Client: The target is demethylmacrocin O-methyltransferase, with this sequence: MDPPLTELAMKHGTDKHREGKVLITRQGTTMAVGGHLYAPHYDFHFGPLRHRAINVLEIGVGGFEDPNAGGESLRMWKEYFSKAQIVSLDYYDKTALQEDRIRIYHGSQDDPALLKRMHDECGGFDVIVDDGSHRCDHVIASFKILFPLLRSGGIYAVEDLETSYWRVTGGSSTDLNATTSSMGFFKSLLDGLNHKEFEIAGYEPTYFDKHIVSMTFYHNLVIIYKGNNDEESNVMVNNEMPEALASLWPEFDWMKKT

The starting nanobody, numbered sequentially along its chain, is: QVQLQESGGGLVQAGESLRLSCAASGGTSSLWAMGWFRQAPGKEREFVASILIGVDFTYAMDFVKGRFTISRDNSKNTLYLQMNSLKPEDTAVYYCAASRDPDDFLDESGYDYWGQGTQVTVSS

Predicted starting complex, target first:
């Protein structure tokens, strides 16, 4: 029987299911911080891939600078994905935590050369989870580098979107649409799901317009599916309203009646 | 069939600026990346900066970071390299390159189309 991911998240001591973190302040005091409720959402989306021979990347190993601390979520993913190779990277050297089916790289998530090398050495990625620095600039950079490298049909997840609202991590609570924040950036991609409907003559779709097929937002988490976003408009032709239909809309005024 | 033509090179004094242009033609709608490489006398050609067109991501090597800015005018299919605070060590032939494939955008092997180059000479 396949245990639910919530059970595995607790078993391995992750913060992906209700369990909090203990933080040490600059003054050396400890404080408990609540955890997240990501595990049920992950189980819903990742469940179909659970027993597939796939490559799963999680950015971030955890445990800060201690080379022997962290890896809880990697071991959770290894148990959850029964046939997967689990790949990770961390700013700190965590290679001591490598084990069978867990490979760890050392470097920054915004380094295109590192990310490309990881992709090529591992043979590509089917699932990517960003649980890294949570700096908005790193989240955006790694997404722009890695989403093109994600296999079609693959899933890209970004955790801890709360940093989108905090100045220390490059976010803003006063400009919720700032595309320099993680949340603002991902929201800016939403209209592209419907890019065939744009009334913009000669519109050239972006890579994200062409390849994001769905985005699901939960509290502090986004799940993004990659594929071919190529369904034709039922009305528009090459991003232009056909002349015959354009003339009908102004004369059909029933929507103004209240 | 993609054709690239560089312009804007020349002789300048150290500390001055130049703007290189690269006009692209011939089936440019499917380009994934465009970039700049340079080759100093007696040295291997080296990557300078690139733009991943489809995701609007730019990357420049550390030795030019903060001084060179890559940009692109989509309406004219023109790539630019704004070079500020030029140093004599920036003296090189600068090449524009383009790729349709996201395989490797940091290495010249990932680029299929090349311009003939434009000379930049920075005097001390």
């Amino acid at each position: 029987m396949d245990p639910p991911l919530t059970e595995l998240a607790m078993k391995h001591g992750t913060d992906k299911h209700r369990e909090g973190k203990v933080l040490i302040t600059r003054q050396g005091t400890t404080m408990a911080v609540g955890g997240h409720l990501y595990a049920p959402h992950y189980d819903f989306h990742f469940g179909p891939l659970r027993h597939r021979a796939i490559n799963v990347l999680e950015i971030g190993v955890g445990g800060f600078e201690d080379p022997n601390a962290g890896g809880e979520s990697l071991r959770m993913w290894k148990e959850y994905f029964s046939k997967a190779q689990i790949v990770s990277l961390d700013y700190y050297d965590k290679t001591a935590l490598q084990e069978d089916r867990i490979r760890i790289y050392h470097g920054s998530q915004d380094d295109p050369a590192l990310l490309k090398r990881m992709h090529d050495e591992c043979g590509g990625f089917d699932v990517i989870v960003d649980d890294g620095s949570h700096r908005c600039d790193h989240v955006i950079a790694s997404f722009k580098i890695l989403f093109p490298l994600l296999r079609s049909g693959g899933i890209y997840a970004v955790e801890d979107l709360e940093t989108s609202y905090w100045r220390v991590t490059g976010g803003s609570s006063t400009d919720l649409n700032a595309t320099t924040s993680s949340m603002g950036f991902f929201k800016s991609l939403l209209d592209g799901l419907n890019h065939k409907e744009f009334e913009i003559a000669g519109y050239e779709p972006t890579y994200f317009d062409k390849h994001i097929v769905s985005m699901t937002f939960y509290h502090n988490l986004v799940i993004i599916y990659k594929g071919n976003n190529d369904e034709e408009s039922n009305v528009m032709v090459n991003n232009e309203m056909p002349e015959a239909l354009a003339s009908l809309w102004p004369e059909f005024d029933w929507m103004k009646k209240t | 069939q993609v054709q690239l033509q560089e312009s804007g090179g020349g002789l300048v004094q150290a500390g001055e600026s130049l703007r290189l242009s690269c006009a692209a033609s011939g089936g440019t709608s499917s380009l994934w990346a465009m970039g700049w490489f340079r080759q100093a006398p007696g040295k291997e050609r080296e990557f300078v900066a690139s733009i991943l067109i489809g995701v609007d991501f730019t990357y420049a090597m550390d030795f030019v970071k903060g001084r060179f800015t890559i940009s692109r005018d989509n309406s004219k299919n023109t790539l630019y390299l704004q070079m500020n605070s030029l140093k004599p060590e920036d003296t090189a032939v600068y090449y524009c390159a383009a790729s349709r494939d996201p395989d490797d955008f940091l290495d010249e092997s990932g680029y299929d189309y090349w311009g003939q180059g434009t000379q930049v000479t920075v005097s001390s």

Consultant: Every structure and outcome here comes from a computed prediction of the interface, not from an experiment.

Client: What does Trp32Phe/Val55Glu do to the binder?

Consultant: It ranks far worse than the start. Binder Trp32, in CDR1, originally rests against target Pro148 and Tyr207, and Val55, in CDR2, against Lys144, Tyr207 and Phe208. The mutant has no reliable pose. A charge beside those aromatic rings may be costly, but the two changes cannot be separated.

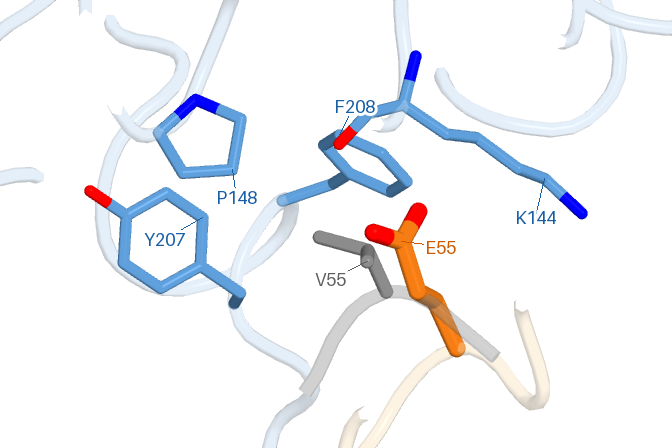
Val55Glu laid onto the earlier pose near target Lys144, Tyr207 and Phe208, with the old side chain gray, the new one orange and target residues blue. The close-ups each come from a single predicted structure, whose polar contacts are dashed; the description keeps to bonds found in a majority of the models.

Client: And Val55Met alone?

Consultant: It is predicted to bind far more weakly, with no dependable placement. Methionine is nonpolar like valine, so the spot beside target Tyr207 and Phe208 may need a compact shape as well.

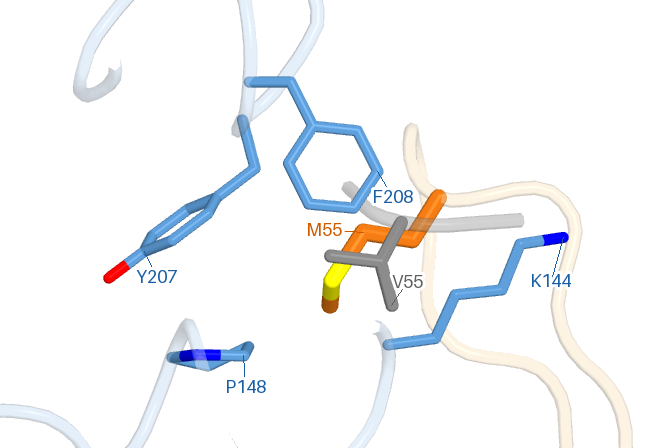
Val55Met laid onto the earlier pose near target Lys144, Tyr207 and Phe208.

Client: What about Val55Asp?

Consultant: That ranks worse, and its pose is uncertain. Aspartate is short, but it probably suits valine's aromatic neighbors poorly, even with target Lys144 nearby.

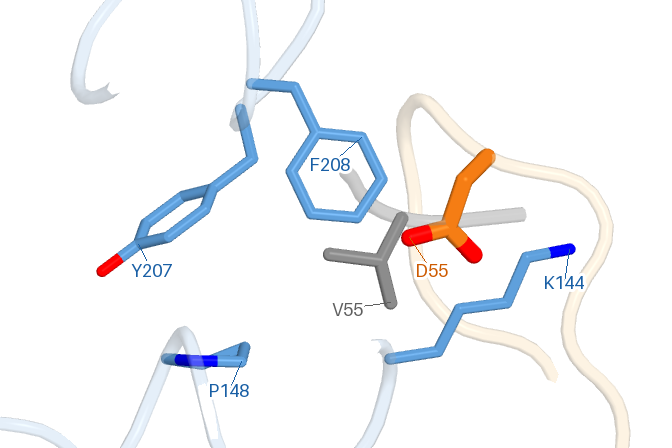
Val55Asp laid onto the earlier pose near target Lys144, Tyr207 and Phe208.

Client: How does Trp32Glu/Pro102Arg fare?

Consultant: Far worse in the ranking, with no settled pose. The binder gives up the ring lying against target Pro148 and Tyr207, while Pro102, in CDR3, has no consistent contact to lose. Either new charge could be responsible.

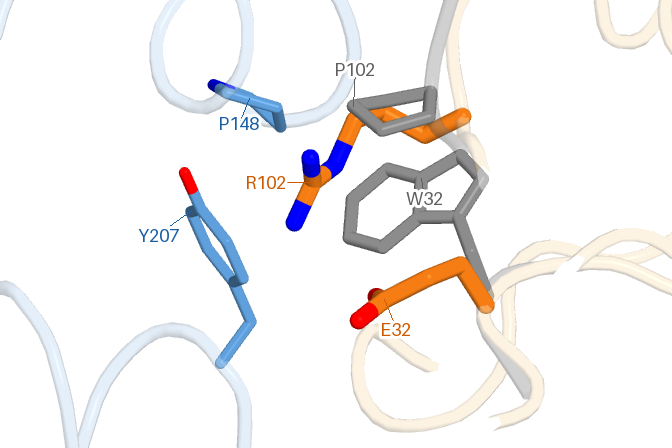
Trp32Glu/Pro102Arg laid onto the earlier pose near target Pro148 and Tyr207.

Client: What happens with Gly54Arg/Phe57Leu, both in CDR2?

Consultant: Predicted binding is much weaker. In the start, binder Gly54 makes a backbone-to-backbone hydrogen bond with target Tyr207, and Phe57 nestles among Pro112, Ala141, Lys144 and Ile145. The mutant cannot be placed reliably. Leucine may underfill that helical patch, or arginine may fit badly.

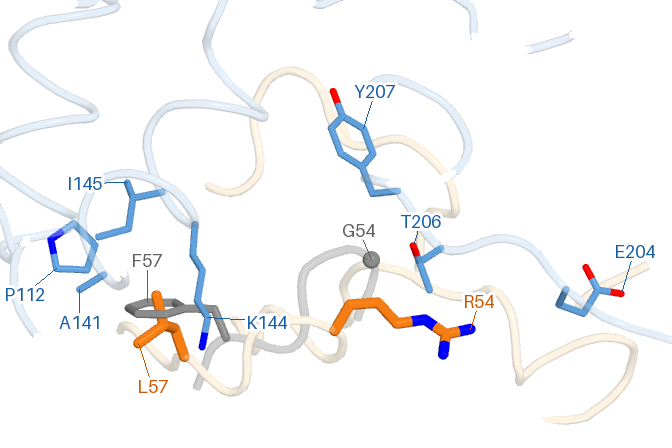
Gly54Arg/Phe57Leu with target Pro112, Ala141, Lys144, Ile145 and Tyr207.

Client: And Val55Trp?

Consultant: It ranks far worse, again without a trustworthy pose. Tryptophan is probably too bulky for valine's place against target Lys144, Tyr207 and Phe208. The starting design remains the current lead.

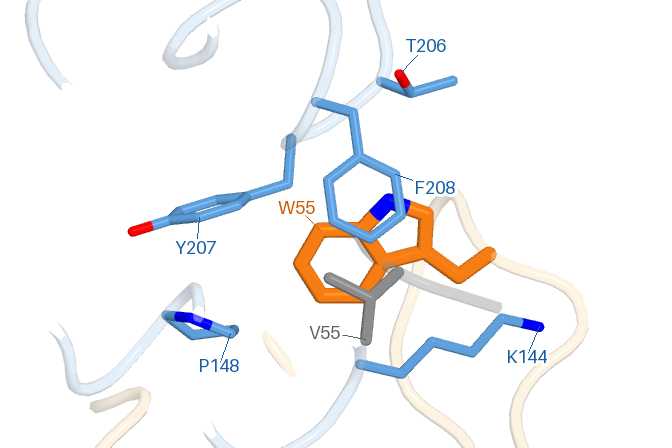
Val55Trp laid onto the earlier pose near target Lys144, Tyr207 and Phe208.

Client: What does Gly54Gln do?

Consultant: It is predicted to bind more tightly and becomes the current lead. Binder Gln54 keeps glycine's backbone hydrogen bond with target Tyr207. No new contact appears to explain the gain, though a less flexible backbone might steady the loop.

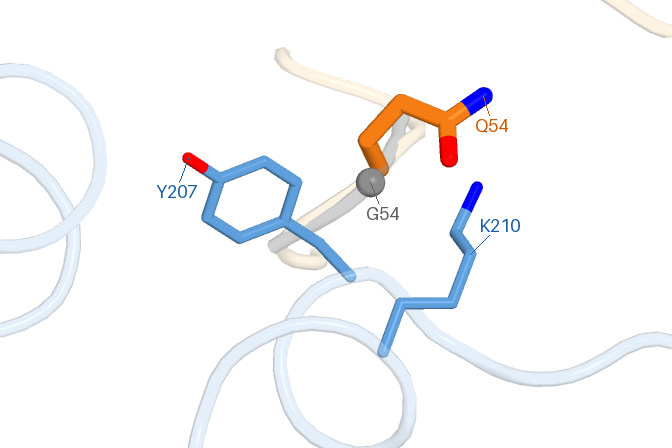
Gly54Gln with target Tyr207 and Lys210.

Client: Adding Phe57Arg/Asp103Gly to that?

Consultant: It ranks about the same and is not kept. The pose shifts: binder Arg57 still touches target Pro112 and forms a salt bridge with Asp110, but loses Ala141, Lys144 and Ile145. Gly103 lacks the backbone hydrogen bond Asp103 makes to target Lys116.

Binder Trp32 and Val55 leave target Tyr207, and Val55 also leaves Phe208. In exchange, Trp32 meets target Lys144, Gln54 makes a backbone hydrogen bond to it, and binder Leu52 reaches Pro112. The gains and losses seem to cancel.

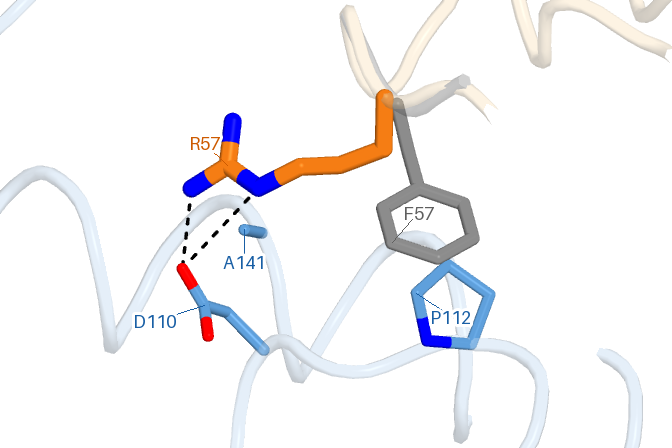
Phe57Arg with target Asp110, Pro112 and Ala141, the old binder laid onto the new pose.

Client: How about Trp32Tyr?

Consultant: This ranks better and joins Gln54 in the current lead. Tyrosine keeps tryptophan's contacts with target Pro148 and Tyr207. Elsewhere, binder Ser29 now touches target Glu204, and Gln54 gains a hydrogen bond to Lys210. The smaller ring may let the neighboring loops settle closer.

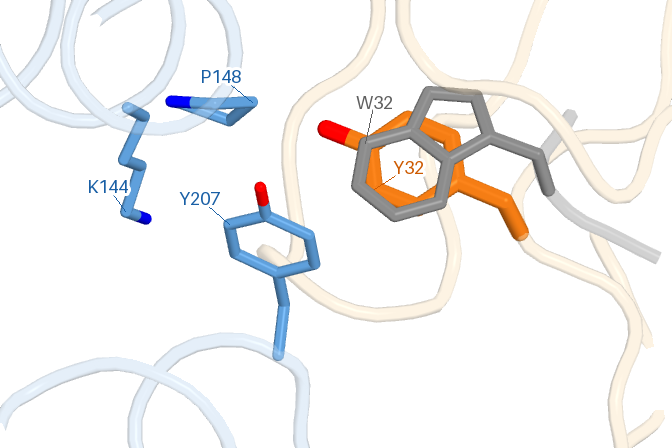
Trp32Tyr with target Lys144, Pro148 and Tyr207.

Client: What about Phe105Leu, in CDR3?

Consultant: The mutant is predicted to bind far more weakly, and no clear pose emerges. Binder Phe105 lies against target Pro112. Flat aromatic rings stack well on proline, which leucine probably cannot imitate.

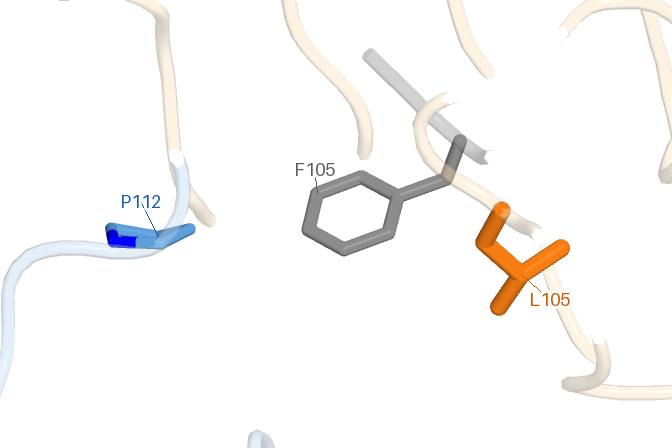
Phe105Leu with target Pro112.

Client: And Gln54Glu?

Consultant: It ranks far worse. Binder Glu54 still lies against target Tyr207, and a salt bridge replaces the hydrogen bond to Lys210. However, the backbone-to-backbone bond with Tyr207 gives way to a side-chain bond to that residue's backbone, and binder Ser29 loses target Glu204. The ion pair may not repay the lost backbone pairing and the cost of taking a charge out of water.

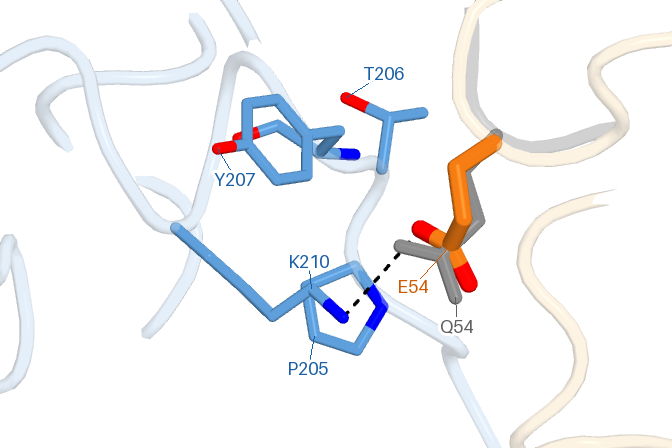
Gln54Glu with target Thr206, Tyr207 and Lys210.

Client: What does Leu106Ile do?

Consultant: Predicted binding is essentially unchanged, so Leu106 stays. Both side chains reach from CDR3 to target Ala113, as suits their similar size. Binder Asp104 no longer sits near the like charge of target Asp120, with no evident benefit.

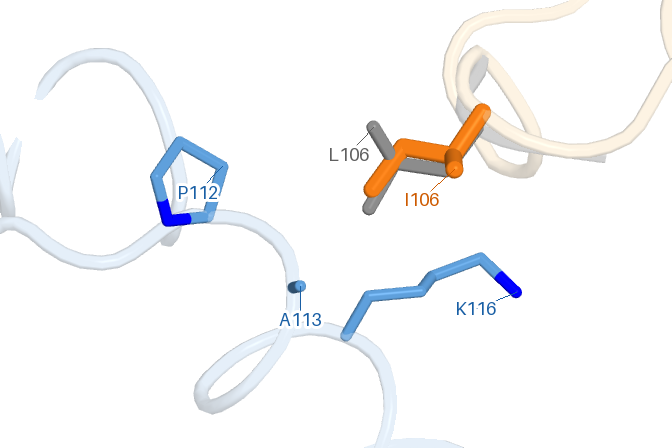
Leu106Ile with target Pro112, Ala113 and Lys116.

Client: How does Pro102Leu compare?

Consultant: It ranks worse. In the current lead, binder Pro102 touches target Pro148. Leucine keeps that contact and adds Leu149, while binder Asp103 loses its backbone hydrogen bond to target Lys116. The larger side chain may nudge CDR3 out of place.

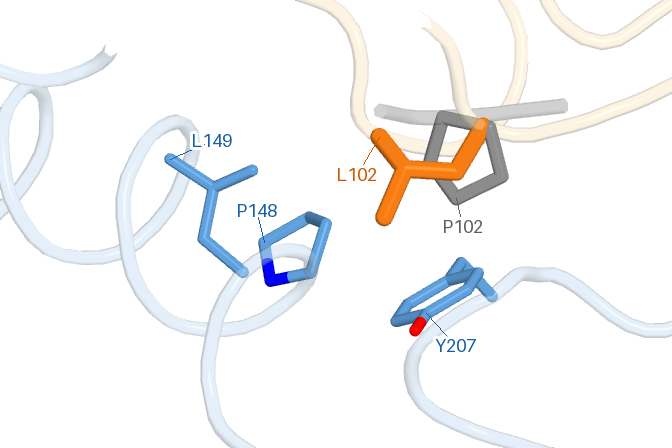
Pro102Leu with target Pro148, Leu149 and Tyr207.

Client: What about Ala33Gly/Ser99Ile?

Consultant: The pair is predicted to bind more tightly, and both changes enter the current lead. Neither binder position, in CDR1 and CDR3 respectively, touches the target consistently before or after. The Asp103 bond to target Lys116 disappears here too, so it looks dispensable. Contacts do not explain the gain; one or both changes may help shape the loops.

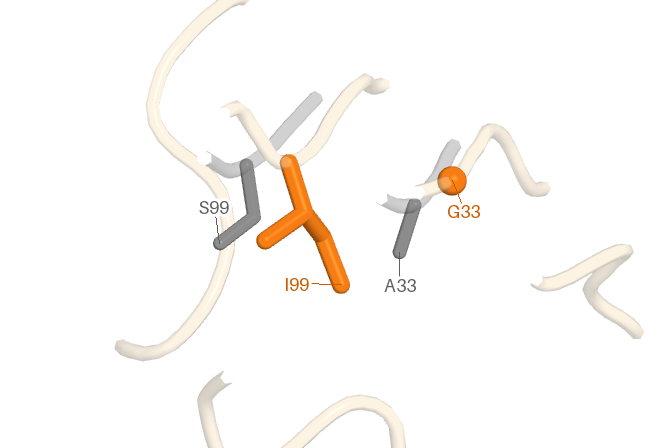
Ala33Gly/Ser99Ile, with no target residue close enough to be drawn.

Client: And Leu106Phe?

Consultant: That ranks far worse. Binder Leu106 by now touches target Pro112 and Ala113, and phenylalanine keeps both while adding Lys116. Since isoleucine is tolerated, the ring may simply be too large against this helix.

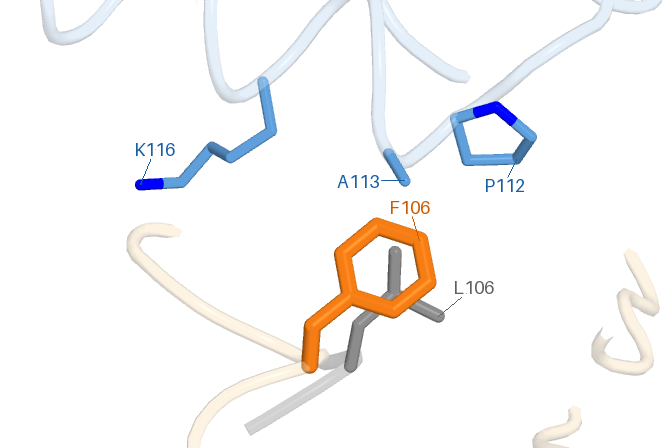
Leu106Phe with target Pro112, Ala113 and Lys116.

Client: What happens with Pro102Ala?

Consultant: It ranks level with the current lead, so proline stays. Binder Pro102 touches target Pro148 and Tyr207, whereas alanine keeps only Tyr207. In return, binder Ser30 hydrogen-bonds to target Glu204, and Gln54 gains contact with Thr206 and another hydrogen bond to the Tyr207 backbone. Small size may matter more here than proline's rigidity.

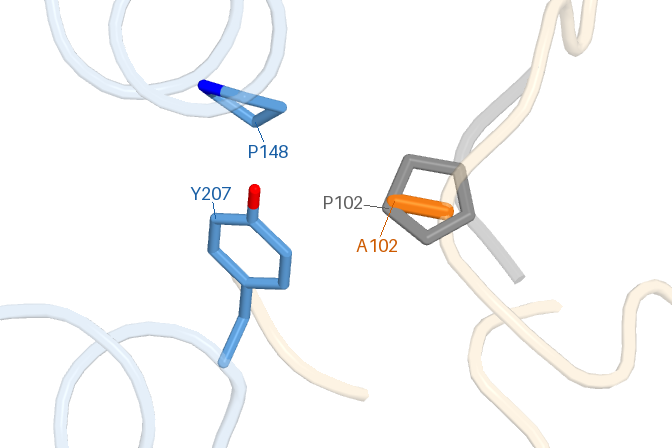
Pro102Ala with target Pro148 and Tyr207.

Client: Which design comes out best overall?

Consultant: The one carrying Trp32Tyr/Ala33Gly/Gly54Gln/Ser99Ile. It ranks far better than the start, and its interface is predicted with confidence.

Its sequence is: QVQLQESGGGLVQAGESLRLSCAASGGTSSLYGMGWFRQAPGKEREFVASILIQVDFTYAMDFVKGRFTISRDNSKNTLYLQMNSLKPEDTAVYYCAAIRDPDDFLDESGYDYWGQGTQVTVSS

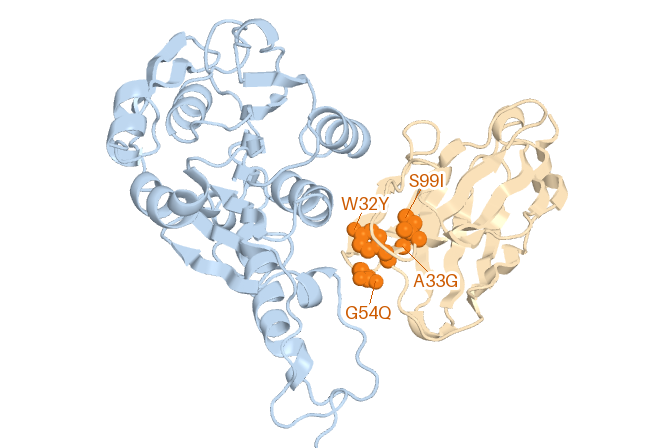
The whole final complex, with the target pale blue, the binder pale orange and side chains that differ from the start as orange spheres.

Client: So what does this target want from a binder?

Consultant: The predictions favor close packing on two patches, joined by CDR2. Around target Tyr207 and Phe208, they favor tyrosine at binder position 32, compact nonpolar valine at 55 and a small residue at 102. Neutral glutamine at 54 pairs backbones with Tyr207 and hydrogen-bonds to Lys210.

Around target Pro112, they favor the rings of binder Phe57, Tyr59 and Phe105, with leucine or isoleucine at 106 against Ala113. Phe57 also reaches target Ala141, Lys144 and Ile145, although an arginine-bearing mutant holds level in a shifted pose. Binder Asp56 adds a backbone hydrogen bond and a salt bridge to target Lys144, and Asp104 touches Lys116. Away from the interface, Gly33 and Ile99 are favored as a pair.

The predictions argue against acidic residues at binder positions 54 and 55, larger side chains at 55, 102 and 106, and losing the ring at 105. At this site, an extra contact or salt bridge appears to count for less than a side chain that fits.